Client: The target is an AMP-dependent synthetase/ligase from Cupriavidus, possibly one domain of it: MTETLPHAVWIESSGHAAAAMLEVGAHLAIFDGHFPATPIVPGVAQVDWAMALAPQRLPVPPRERFARLDVLKFQGIIRPGARVRLDLEWQPEKLALAFRLSSASGPHASGRIVFRSEHD
The starting minibinder is: DEEEEERYDFLYRLIMAILESLKKQGEDAFNQFLLQLFGSPKYRDITQEALKEFFKENTDKFDIEVEIELEEDFGDEPYEIYRFIFKEKQ

This is the structural model for those sequences.
Amino acid sequence: MTETLPHAVWIESSGHAAAAMLEVGAHLAIFDGHFPATPIVPGVAQVDWAMALAPQRLPVPPRERFARLDVLKFQGIIRPGARVRLDLEWQPEKLALAFRLSSASGPHASGRIVFRSEHD
Amino acid sequence: DEEEEERYDFLYRLIMAILESLKKQGEDAFNQFLLQLFGSPKYRDITQEALKEFFKENTDKFDIEVEIELEEDFGDEPYEIYRFIFKEKQ
């Protein structure tokens, strides 16, 4: 049972694009321990989710090969109980994974995870 | 535990990559990330450790202010909040 990843239901998968609906359960390990007055999903967790879930549908390199993050943006807060859409696009010519998290309340995060070439 | 150490090292690397990306976008983008630090103690602690190292490597680009605040939740123990504010050098 993966305690750091939300339950994902894949709703689209075509070519190098995929989308999932994420159920951000209050039981996730990101919420363990002392809760602050306003528990939220950390920004690092949102990027981690995109990178960890993408291999289920897209031919991304292993996470050890990630090199940098481009055009990274954090916007609306994600709270326990949220249902959040994850959109992914693998861009093989750039060795990059574009991601976007959004929900009915608006955008939450977006960016591009860039990987090192296998021949480097 | 080796799995926990590998997970910690990966998250540390990921946080450093986030900080490097956000510094290219300026102070406002960096501060937006800081507003989303708090979720669990593990993610908070890793992020604070990465921020300390990041400050050491980037003091020549930004004037850095560190603020420590104890926050009392109603009915709960107080906890520390660390705020790191980067200001671009003029």

Consultant: Every structure and outcome here is computed, and none rests on a binding measurement.

Client: What does R7G/Q25I do?

Consultant: It ranks far lower than the start, with no reliable pose. In the binder's first helix, Arg7 forms a salt bridge with target Asp48, and Gln25 hydrogen-bonds to the backbone of target Leu72. Neither new side chain can do those jobs, and glycine may also loosen the helix.

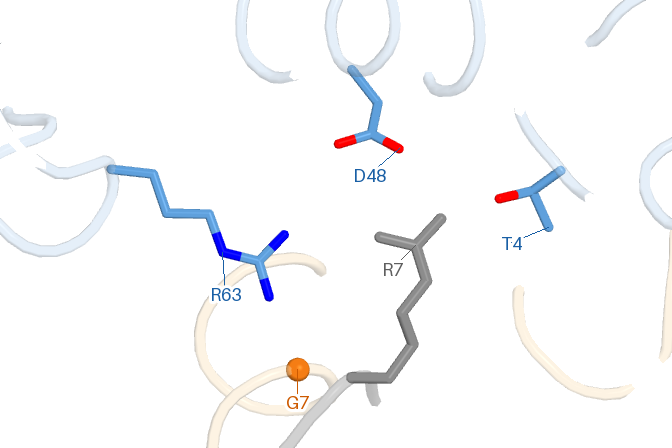
R7G near target Thr4, Asp48 and Arg63, with the old side chain gray, the new one orange and target residues blue. In every panel, a dashed line is a polar contact in that particular model; a bond that most other predictions lack is treated as absent in the text.

Client: And L14S/A17V, in the same helix?

Consultant: Predicted affinity is much lower, and the placement is uncertain. Binder Leu14 sits against target Val44, Val47, Asp48 and Phe66, and binder Ala17 against target Phe66 and Leu69. Serine probably underfills this largely hydrophobic patch, while valine may crowd it.

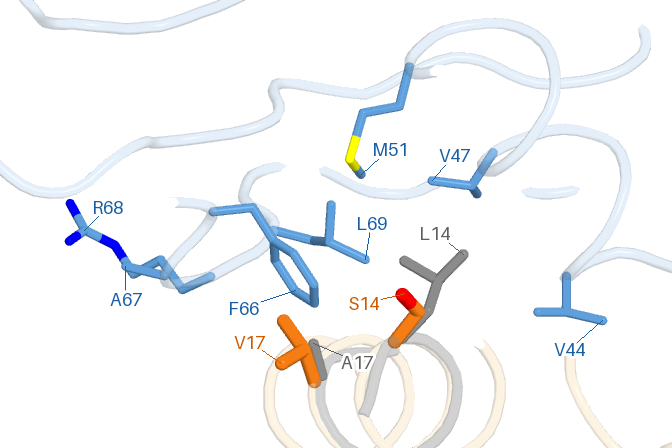
L14S/A17V overlaid on the starting pose, near target Val44, Val47, Phe66 and Leu69.

Client: How does Y43G/D73E/Y79R fare?

Consultant: It ranks lower, without a dependable pose. Tyr43, in the binder's third helix, covers target Ile30, Pro42, Val44 and Ala45, so losing its ring is a plausible cause. But binder Tyr79 also touches target Pro36, which binder Asp73 grazes, and the effects can't be separated.

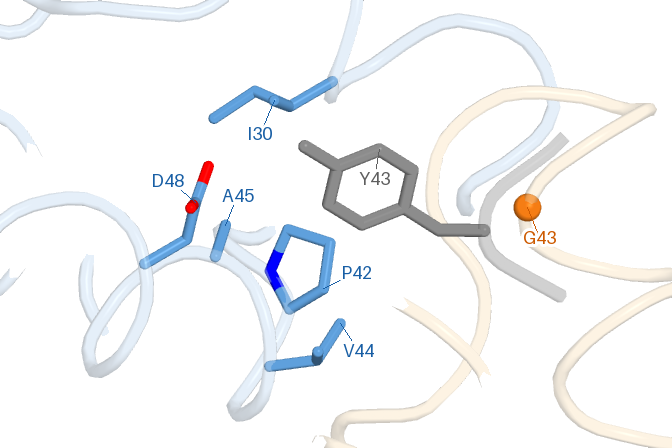
Y43G beside target Ile30, Pro42, Val44 and Ala45.

Client: What about F10L/L22E?

Consultant: This variant is predicted to weaken binding greatly, and its docking is unclear. Binder Phe10 rests on target Met51, Arg63 and Phe66, and binder Leu22 on target Leu72 and Phe74. Leucine offers less surface than the ring, and glutamate would put a charge against nonpolar side chains.

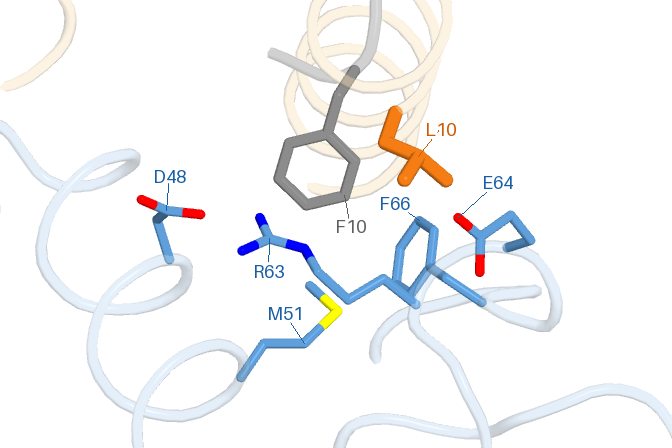
F10L near target Met51, Arg63 and Phe66.

Client: Does I18V/Q36L change anything?

Consultant: It ranks lower, with no trustworthy complex. Binder Ile18 nestles among target Val44, Leu69, Leu72 and Phe74, where valine may fall short. In a binder loop, Gln36 hydrogen-bonds to target Gln46 and the backbone of target Gln75, which leucine's side chain cannot do.

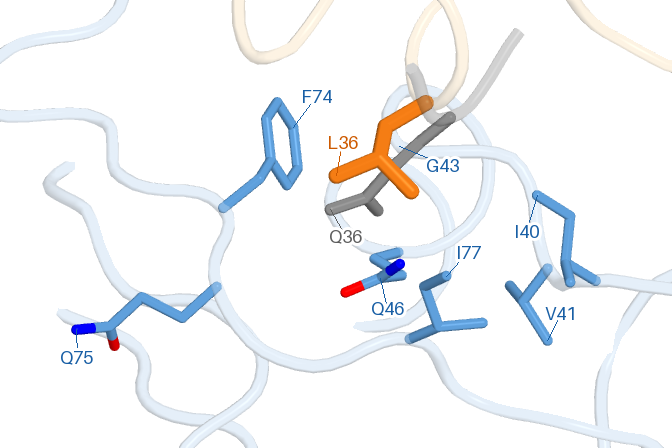
Q36L near target Ile40, Gly43, Gln46 and Gln75.

Client: What happens with A17I/L37F/S40H?

Consultant: Predicted affinity is lower, and the pose is unresolved. Every replacement is bulkier. Binder Ala17 lies against target Phe66 and Leu69, binder Leu37 brushes target Pro42, and binder Ser40 hydrogen-bonds to the backbone of target Ile30. Crowding is possible at any of these sites.

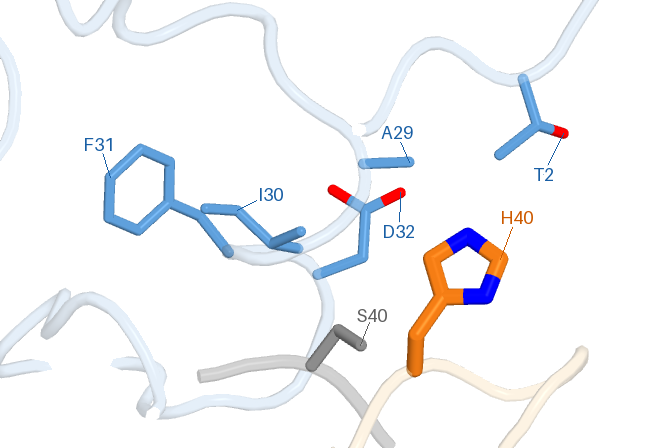
S40H beside target Ala29, Ile30 and Asp32.

Client: And E77L alone?

Consultant: It ranks lower, with no convincing placement. Glu77 lies in a binder loop and has no lasting target contact, so the contacts don't explain this.

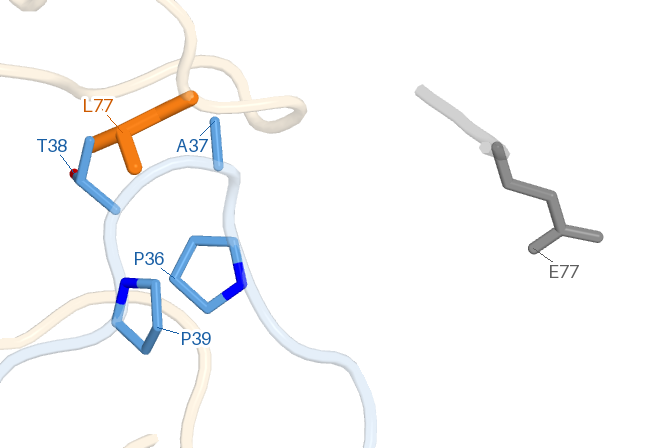
E77L overlaid on the starting pose, near target Pro36, Ala37, Thr38 and Pro39.

Client: How about Q25I/L35V?

Consultant: The variant ranks far lower and cannot be placed reliably. Binder Leu35 only skims target Ile40, whereas binder Gln25 has its hydrogen bond to the backbone of target Leu72. Both variants carrying Q25I fall sharply, suggesting that this bond matters, though neither isolates it.

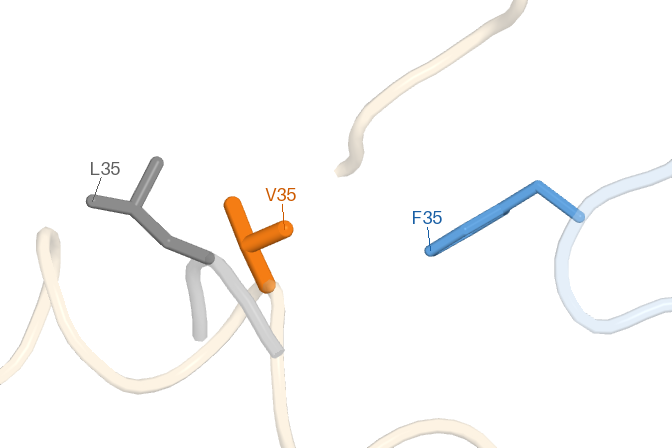
L35V with target Phe35.

Client: What comes of R13W/I18Q/S21V?

Consultant: A large drop in predicted affinity, and an uncertain pose. Binder Arg13 and Ser21 hydrogen-bond to the backbone of target Phe66 and Leu69, respectively, and the replacements probably forfeit those bonds. Glutamine also brings a polar group into the hydrophobic site of binder Ile18.

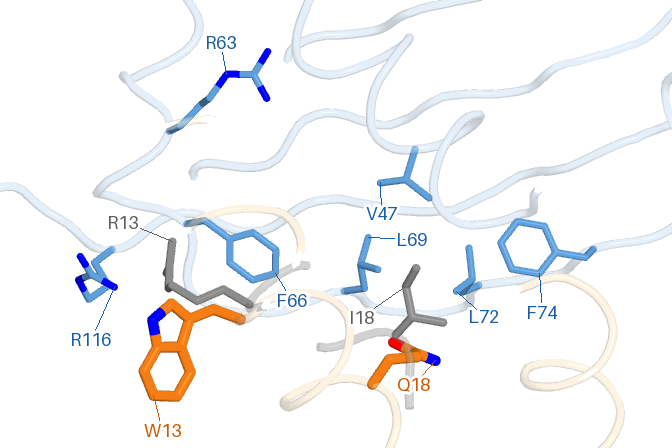
R13W/I18Q near target Phe66, Leu69, Leu72 and Phe74.

Client: And R13Q/L14R?

Consultant: It ranks lower with no clear pose, so the start remains the current lead. Arginine at binder position 14 might reach target Asp48, but its charge would sit among target Val44, Val47 and Phe66. The shorter binder Gln13 may also miss the backbone of target Phe66.

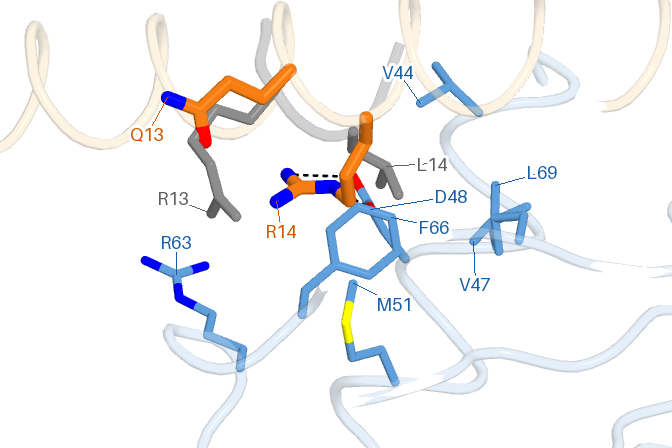
R13Q/L14R near target Val44, Val47, Asp48 and Phe66.

Client: What does G39S/E71Y do?

Consultant: It ranks higher and becomes the current lead. Binder Gly39 grazes several target residues, Ser39 only target Ile40, and binder strand position 71 has no stable contact either way. The loop around position 39 seems to resettle: binder Leu37 gains target Val44 and binder Pro41 gains target Gly33, while binder Gln36 loses its hydrogen bonds to target Gln46 and Gln75. Neither mutation can be credited alone.

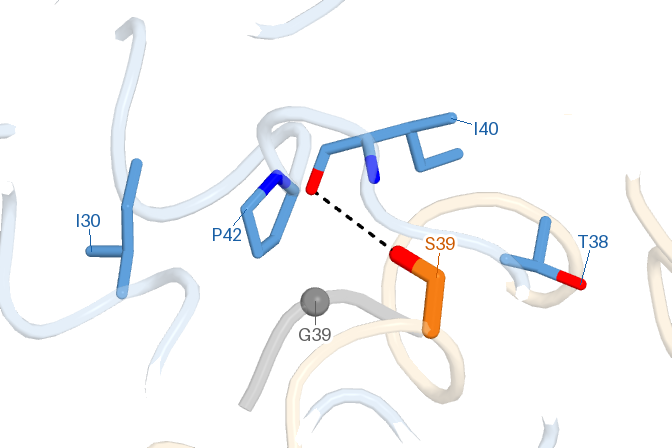
G39S near target Ile30, Thr38, Ile40 and Pro42.

Client: On that lead, how does Q32R/Q36G/K42L fare?

Consultant: It is predicted to strengthen binding, and all three mutations carry forward. In the binder's second helix, Arg32 reaches target Phe74, which Gln32 did not steadily touch. Binder Leu42 settles against target Thr2, Ala29 and Ile30, where lysine made only glancing contact. This added packing may outweigh the reduced contact of binder position 36 with target Ile40, and of binder Leu37 with target Val44.

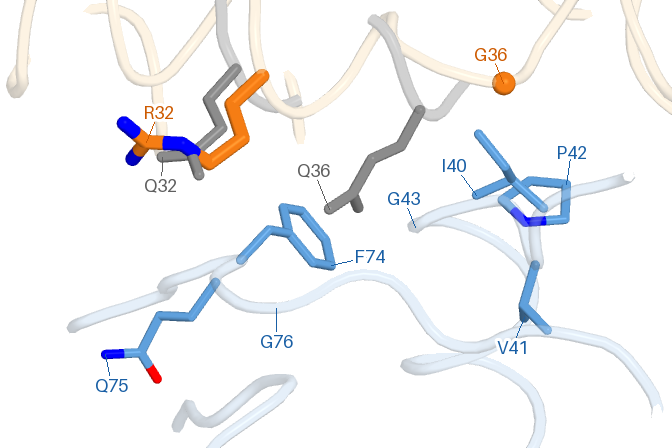
Q32R/Q36G near target Ile40, Pro42, Phe74 and Gln75.

Client: What about L14D/L42K?

Consultant: It ranks far below the current lead, with no credible pose. Aspartate replaces binder Leu14 with a negative charge in a hydrophobic patch beside target Asp48, itself negative. Restoring binder Lys42 probably also gives up leucine's fit against target Ile30.

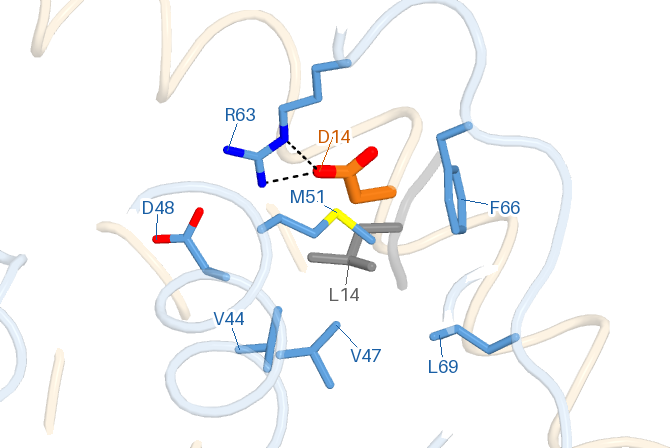
L14D among target Val44, Val47, Asp48 and Phe66.

Client: And G75D alone?

Consultant: Predicted affinity is higher, making this the current lead. Neither residue at this binder loop position holds a target contact, so the effect is presumably indirect. Elsewhere, binder Leu37 gains target Pro42 and Val44, while binder Leu14 loses target Val47 and binder Tyr43 loses target Ala45. These shifts offer no clear explanation.

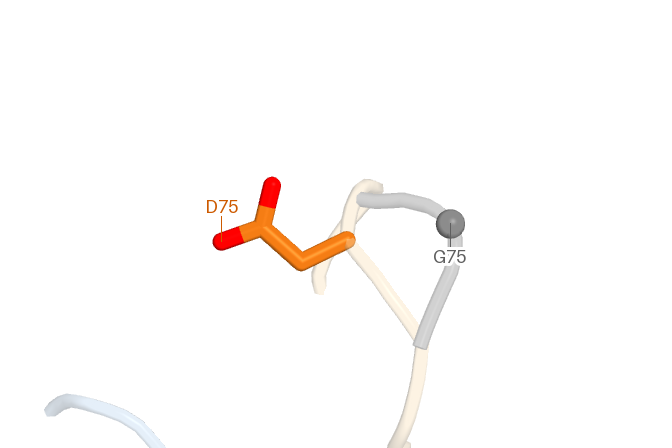
G75D, with no target residue near enough to draw.

Client: What is the outcome for R7Y/F74S/E80K?

Consultant: It ranks lower. Binder Arg7 has no persistent contact in the current lead, whereas Tyr7 hydrogen-bonds to target Asp48 and leans on target Arg63. Binder positions 74 and 80 stay off the interface. Binder Leu14 trades target Met51 for Val47, and binder Arg13 loses a hydrogen bond to the backbone of target Glu64, but the cause of the drop is unclear.

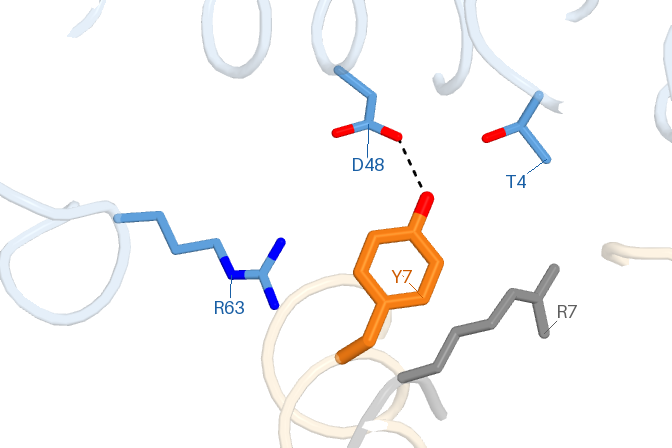
R7Y near target Thr4, Asp48 and Arg63.

Client: How does G36Y/R44Q compare?

Consultant: It is predicted to weaken binding. Where binder Gly36 made only light contact, tyrosine covers target Ile40, Pro42 and Ile77 and hydrogen-bonds to the backbone of target Gln75. Binder position 44 has no steady contact either way. However, binder Ile18 loses target Phe74, so the ring may gain its contacts at the first helix's expense.

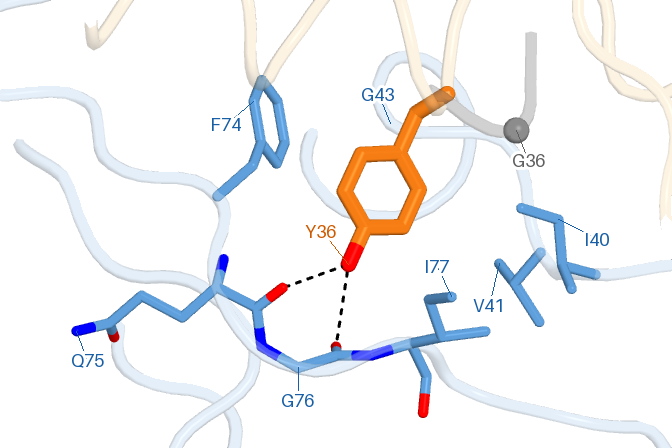
G36Y, with the old binder overlaid on the new pose, near target Ile40, Phe74, Gln75 and Ile77.

Client: And I18M/S21N/F33N?

Consultant: This variant ranks lower. Binder Met18 keeps isoleucine's partners and adds target Gly43. But binder Asn21 loses serine's hydrogen bond to the backbone of target Leu69, and binder Asn33 keeps only target Phe74, where phenylalanine also covered target Gly43 and Val44. Those losses plausibly dominate.

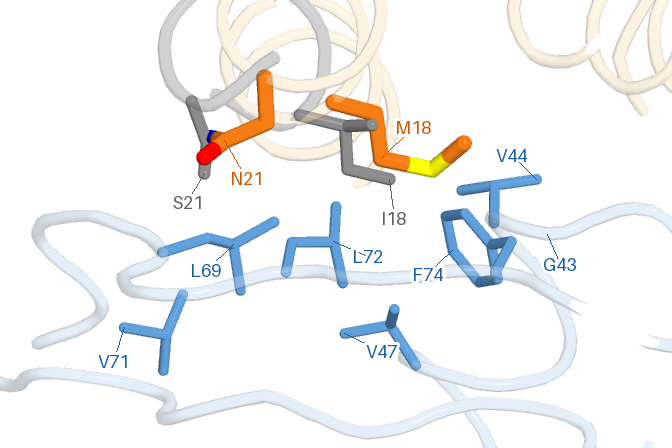
I18M/S21N near target Val44, Leu69, Leu72 and Phe74.

Client: What does L35K/F74S do?

Consultant: Predicted affinity is essentially unchanged, and the current lead stays. Binder Leu35 rests against target Ile77, which lysine merely brushes, and binder position 74 remains out of contact. Both sites seem tolerant, unless their effects cancel.

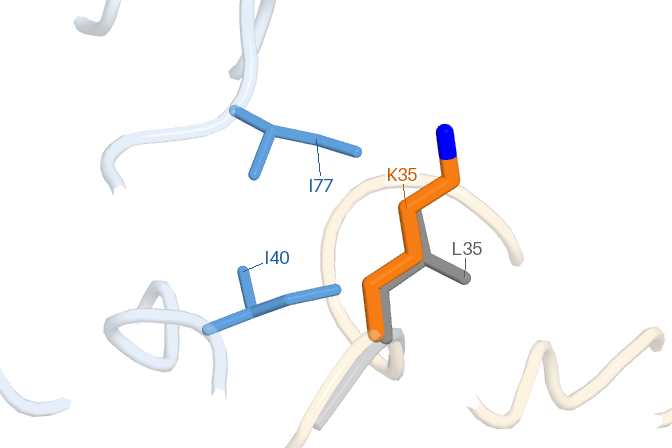
L35K near target Ile40 and Ile77.

Client: And R7Y/P41K?

Consultant: It ranks higher and becomes the current lead. Binder Tyr7 hydrogen-bonds to target Asp48. Binder Lys41 keeps proline's contacts with target Asp32 and Gly33 and adds a backbone-to-backbone hydrogen bond with that aspartate, plausibly because lysine has the amide hydrogen that proline lacks. Binder Phe10 and Arg13 lose their packing against target Phe66. Since R7Y also appears in a lower-ranking variant, P41K may be the more useful mutation, but neither is isolated.

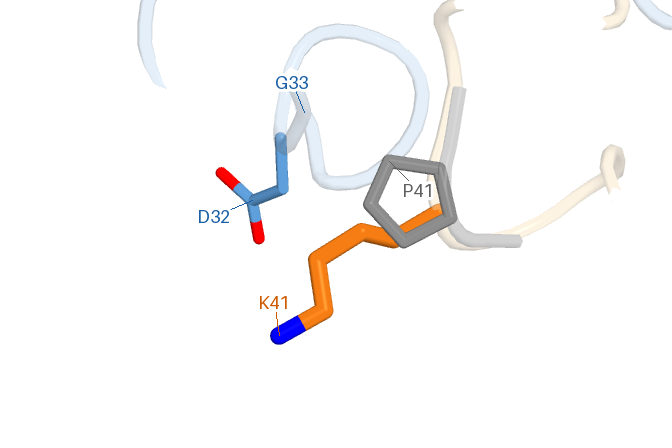
P41K beside target Asp32 and Gly33.

Client: Which design is best overall?

Consultant: That one, carrying R7Y/Q32R/Q36G/G39S/P41K/K42L/E71Y/G75D. It ranks far above the start, with a confidently predicted interface: DEEEEEYYDFLYRLIMAILESLKKQGEDAFNRFLLGLFSSKLYRDITQEALKEFFKENTDKFDIEVEIELYEDFDDEPYEIYRFIFKEKQ

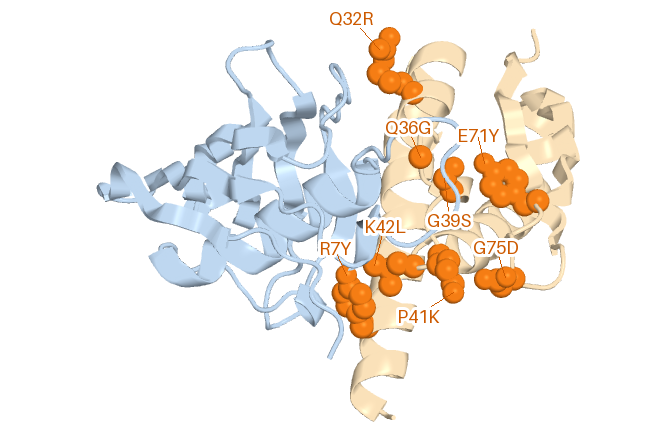
The final complex, with the target pale blue, the binder pale orange and side chains that differ from the start as orange spheres.

Client: So what does this target want from a binder?

Consultant: The predictions favor a hydrophobic helix face against target Val44, Val47, Met51, Phe66, Leu69, Leu72 and Phe74. The binder supplies it with Phe10, Leu14, Ile18, Leu22 and a small Ala17, backed by Phe33 from its second helix. Alongside, binder Arg13, Ser21 and Gln25 hydrogen-bond to the target backbone at Phe66, Leu69 and Leu72, and binder Tyr7 to target Asp48.

They also favor a binder loop fitted to the target surface around Ile30, Asp32 and Pro42, with nonpolar Leu37 and Leu42, a small Ser40, a free backbone amide at position 41 and the ring of Tyr43 just beyond. Binder Arg32 adds contact with target Phe74.

Avoid polar or charged side chains at binder positions 14, 18, 22 and 33, extra bulk at 17 or 36, and loss of the hydrogen bonds to the target backbone. Most of these preferences are inferred from combined mutations, and added contacts alone do not ensure higher predicted affinity.